Target, shikimate dehydrogenase (NADP(+)) from Edwardsiella ictaluri: MQQFAVFGHPIKHSQSPRIHRLFAQQTGIALSYEAMLAPLDDFPAFAMAFFQQGGRGANVTTPFKEQAWQMADVLTPRARLAGAVNTLHWQNARLLGDNTDGVGLVSDLHRLAMIGDASRVLLLGAGGAARGVILPLLEQGCRIALANRTHARAQALAAAFQAQGAIEALPYDALGTHTFDLIINATASGLQGELPPLPRSIIRPDCACYDMFYRAGATPFLAWVQQQGAVRLADGFGMLVAQAAHAFSLWHGIMPQIAPVLIQLRQEPVG

Starting binder, a 113-residue nanobody (VHH): QVQLVESGGGLVQPGRSLRLSCAASGYLLSLFSVAWYRQAPGKQRELVASIFVFGRTKYADSVKGRFTISRDNGKNTVYLQMNSLKPEDTAVYYCNVGWRAYWGQGTQVTVSS

Residues are numbered sequentially along each chain, without an antibody numbering scheme. The starting binder engaged the target through all three CDR loops. In CDR1, Y27, L28, L31 and F32 covered target T76, R78, L96, S249, L250 and G253, while S33 reached target E139. In CDR2, F52 also met E139, F54 lay on a helical patch around target V103, and R56 formed a salt bridge with target D117. In CDR3, W99 rested against target L81, L135 and Q164.

All structures and outcomes here are computed predictions, untested by experiment. Each variant was built from and compared with the current lead, initially the starting binder.

## Variant 1: S33->Y

Binder S33, in CDR1, was hydrogen-bonded to target E139. When S33->Y was modeled, the complex was strongly destabilized, and the lead was kept. The variant could not be placed reliably on the target. A tyrosine probably needed more room than this site offered.

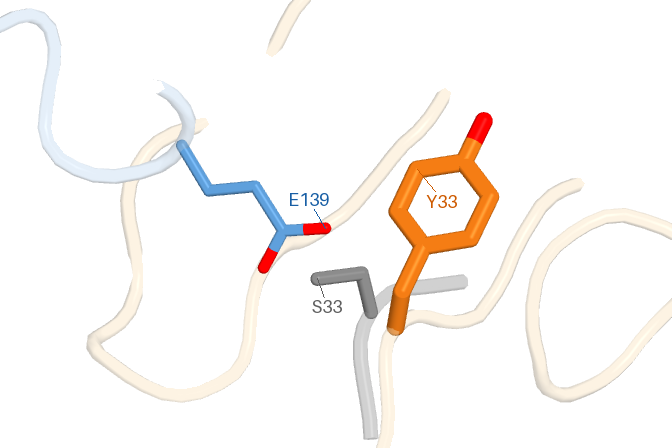
S33->Y beside target E139, with the old side chain gray, the new one orange and the target blue, as in all close-ups. Here and below, any dashes link polar atoms that lie close in one sampled model; only those that persist from model to model count as bonds in the text.

## Variant 2: Y27->W

Binder Y27, in CDR1, lay against target L96 and L250. With Y27->W, the predicted interaction was reinforced, and this variant became the current lead. The tryptophan kept L96 and exchanged L250 for target T76 and P77. Binder Y102 also gained contact with P77 and a hydrogen bond to the backbone of target L75. The benefit may have come from the broader ring, these additional contacts, or both.

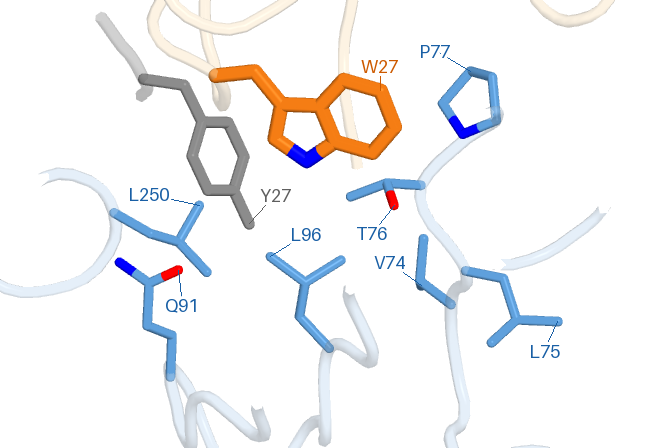
Y27->W with target V74, L75, T76, P77, Q91, L96 and L250.

## Variant 3: F52->Y

Binder F52, in CDR2, rested on target E139. Put simply, F52->Y left the binder predicted to hold about as tightly as before, and it was not adopted. The tyrosine made the same contact, and binder F32 picked up target R78. The added hydroxyl apparently found no useful partner.

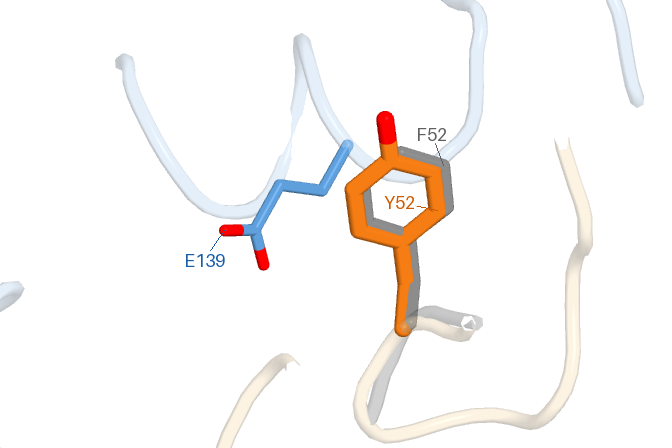
F52->Y beside target E139.

## Variant 4: Y102->G

Binder Y102, in CDR3, touched target P77 and was hydrogen-bonded to the target L75 backbone. The prediction for Y102->G was that binding went up, making this the new lead.

The glycine had no stable contact with the target, but other contacts shifted. Binder F32 gained target R78 and L250. Binder W99 gained target V74 while losing L135 and a hydrogen bond to E139, and binder W27 lost target P77. Removing the bulky ring may have let the loops settle differently, although these mixed changes did not clearly explain the improvement.

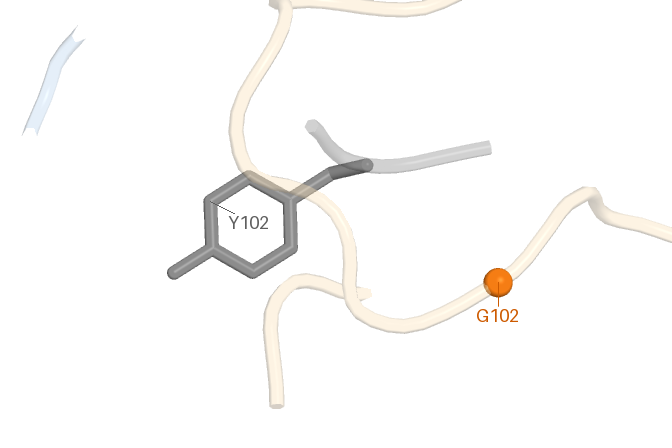
Y102->G with the old binder overlaid on the new pose and no target residue near enough to be drawn.

## Variant 5: W27->Y

In the current lead, binder W27 had no persistent contact with the target. On assessment of W27->Y, the binder was predicted to outperform the lead and replaced it, retaining G102.

The restored tyrosine lay against target H89, L96 and L250 and formed hydrogen bonds to target H89 and Q91. Its ring and hydroxyl seemed well matched to this mixture of nonpolar and polar neighbors. Tryptophan had been favored alongside Y102, so the preference at position 27 appeared to depend on CDR3.

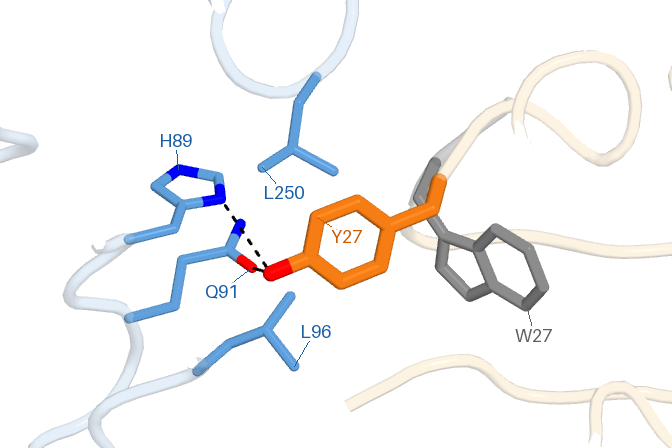
W27->Y with target H89, Q91, L96 and L250.

## Variant 6: L31->F

Binder L31, in CDR1, contacted target S249 and L250, and its backbone was hydrogen-bonded to target R78. When L31->F was modeled, the complex was greatly destabilized, so leucine stayed.

The phenylalanine preserved the hydrogen bond and the S249 contact but traded L250 for target G253 and M255. Binder F54 also gained target H246. The rigid ring may have fitted poorly where leucine had nestled against L250, a cost the new contacts evidently did not offset.

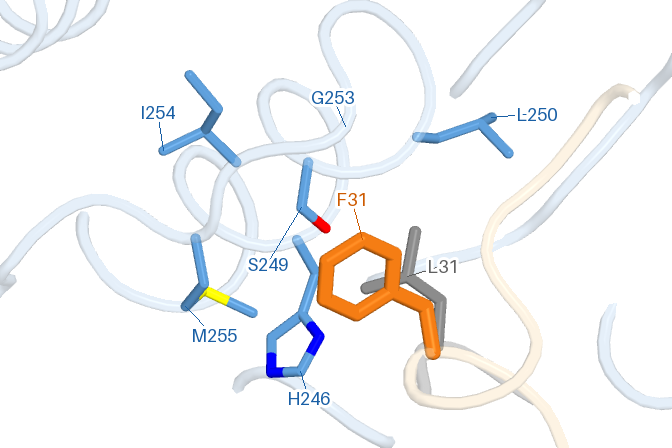
L31->F with target H246, S249, L250, G253, I254 and M255.

## Variant 7: F52->N

Binder F52 still lay against target E139. F52->N severely undermined the predicted interaction and was discarded. No dependable binding pose emerged. Since tyrosine had been tolerated, the position probably required a broad ring, either to cover E139 or to support CDR2, which a small polar amide could not supply.

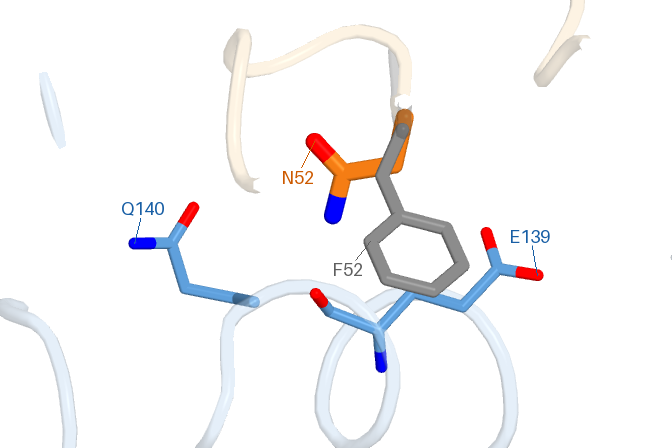
F52->N overlaid on the earlier design's pose, with target E139 and Q140.

## Variant 8: F54->L

Binder F54, in CDR2, covered target V103, V106, S107 and H110. In short, F54->L was predicted to make the binder hold far less tightly, and the lead stood. The model found no convincing placement for this variant. Leucine is also hydrophobic, so the result suggested that this helical patch needed the size or flat face of the ring.

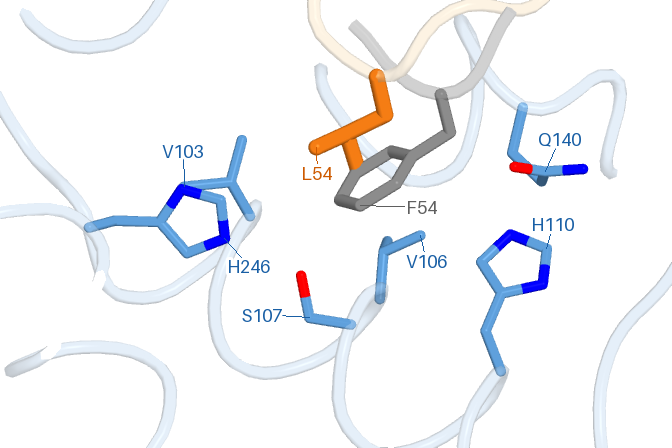
F54->L with target V103, V106, S107, H110, Q140 and H246.

## Variant 9: F52->Y

The substitution of binder F52, which contacted target E139, was repeated in the lead now carrying Y27 and G102. Predicted binding with F52->Y was essentially flat, and phenylalanine was retained. The tyrosine again rested on E139, consistent with the ring mattering and the hydroxyl adding little.

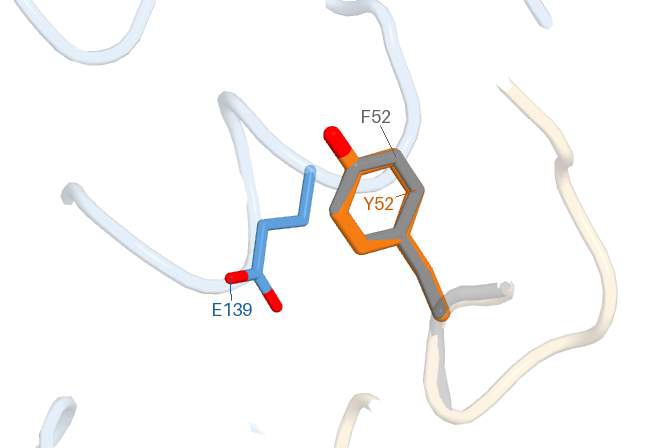
F52->Y next to target E139.

## Variant 10: G98->A

Binder G98, in CDR3, only grazed target P77 and R80. Assessed with G98->A, the binder underperformed the current lead in the prediction and was set aside. The alanine packed against P77, but binder R56 lost its hydrogen bond to the target E139 backbone. Even a methyl group may have displaced the binder or restricted a backbone shape available to glycine.

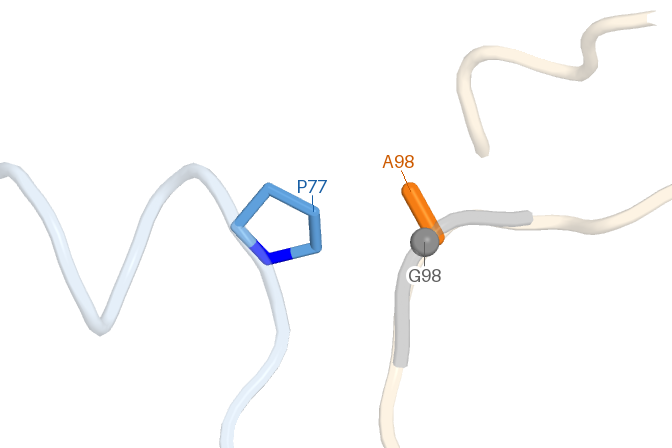
G98->A beside target P77.

## Variant 11: F54->D

The ring of binder F54 sat on target V103, V106, S107 and H110. When F54->D was modeled, the complex was sharply destabilized, leaving the lead unchanged. As with leucine, no reliable pose was obtained. Aspartate removed the ring and would have placed a charge against two valines, a likely additional penalty.

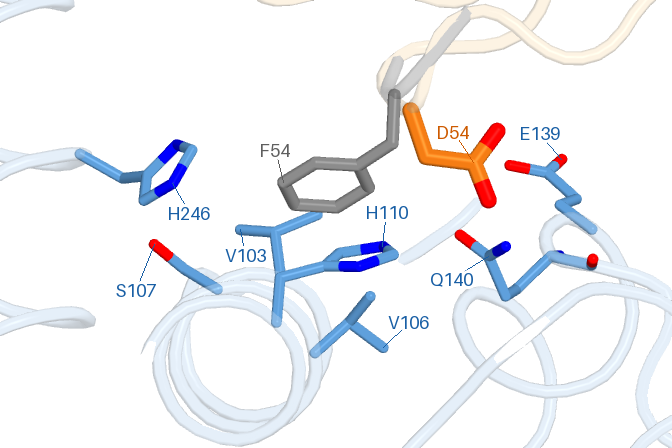
F54->D overlaid on the earlier design's pose, with target V103, V106, S107, H110, E139, Q140 and H246.

## Variant 12: S33->H

Binder S33 formed a hydrogen bond with target E139. Under S33->H, the predicted interaction was largely undisturbed, and serine was kept. The histidine made only glancing contact with E139, so the hydrogen bond appeared dispensable. This supported the inference that tyrosine had been too large for the site.

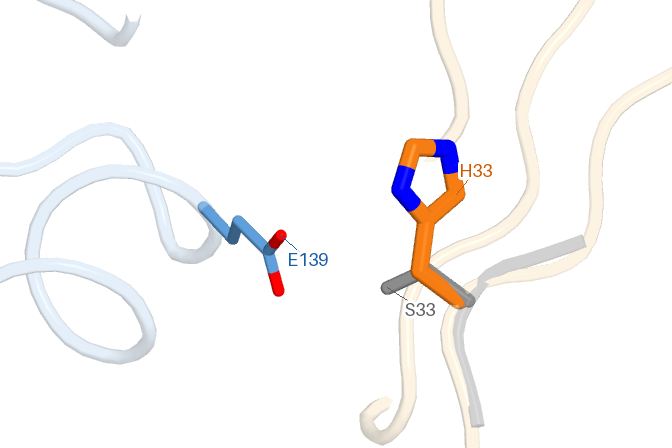
S33->H beside target E139.

## Variant 13: Y27->D

Binder Y27 contacted target H89, L96 and L250 and was hydrogen-bonded to H89 and Q91. Put simply, Y27->D was predicted to loosen the binder's hold, and it was not carried forward. The aspartate merely brushed L250, although the backbone of binder Q1 gained a hydrogen bond to target Q91. The short, charged side chain probably could neither cover the leucines nor reach the polar partners.

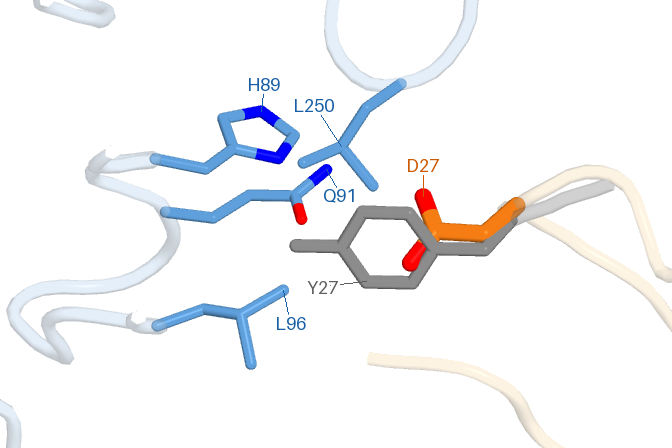
Y27->D with target H89, Q91, L96 and L250.

## Variant 14: G98->E

Binder G98 made slight contact with target P77 and R80. For G98->E, predicted binding was down, and the lead was retained. The glutamate scarcely touched P77 and formed no salt bridge with R80, while the binder Q1 backbone gained a hydrogen bond to target Q91. Together with the alanine result, this suggested that the position was best left without a side chain.

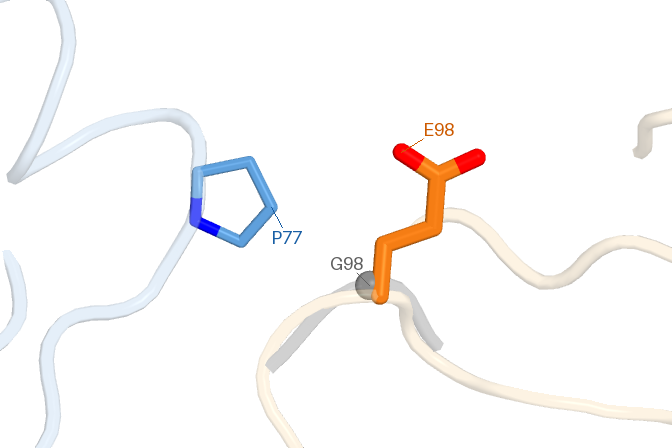
G98->E beside target P77.

## Final design and target preferences

The best design was variant 5: QVQLVESGGGLVQPGRSLRLSCAASGYLLSLFSVAWYRQAPGKQRELVASIFVFGRTKYADSVKGRFTISRDNGKNTVYLQMNSLKPEDTAVYYCNVGWRAGWGQGTQVTVSS

It had a confidently modeled interface and was predicted to bind far better than the starting binder. Because position 27 returned to tyrosine, Y102->G was the only net substitution. Binder W99 now lay against target V74, T76, P77 and L96, and binder V53 touched target V103.

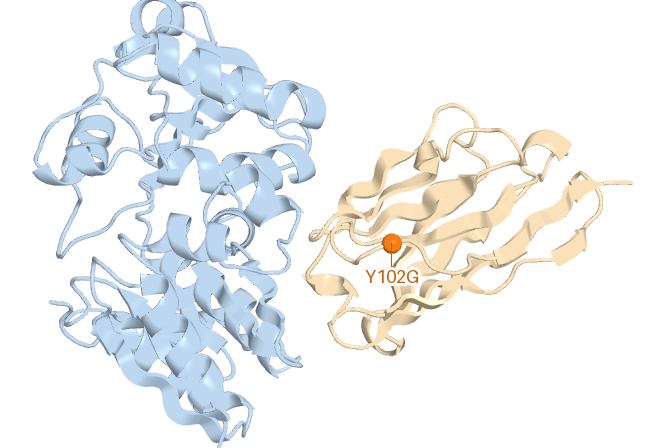
The whole final complex, with the target pale blue, the binder pale orange and the position differing from the start shown as orange spheres.

The predictions favored aromatic residues at three binder positions: phenylalanine at 54 on the target V103–H110 patch, phenylalanine or tyrosine at 52 against target E139, and, alongside G102, tyrosine at 27 against target H89, Q91, L96 and L250. They also favored leucine at binder position 31 beside target L250, serine or histidine at 33, and glycine at 98 and 102. Binder L28, F32, V53, R56 and W99 contributed contacts, including the salt bridge from R56 to target D117, but were never varied.

The modeled results argued against replacing the rings at binder positions 27, 52 and 54 with smaller side chains. They also disfavored phenylalanine at 31, tyrosine at 33, and alanine or glutamate at 98.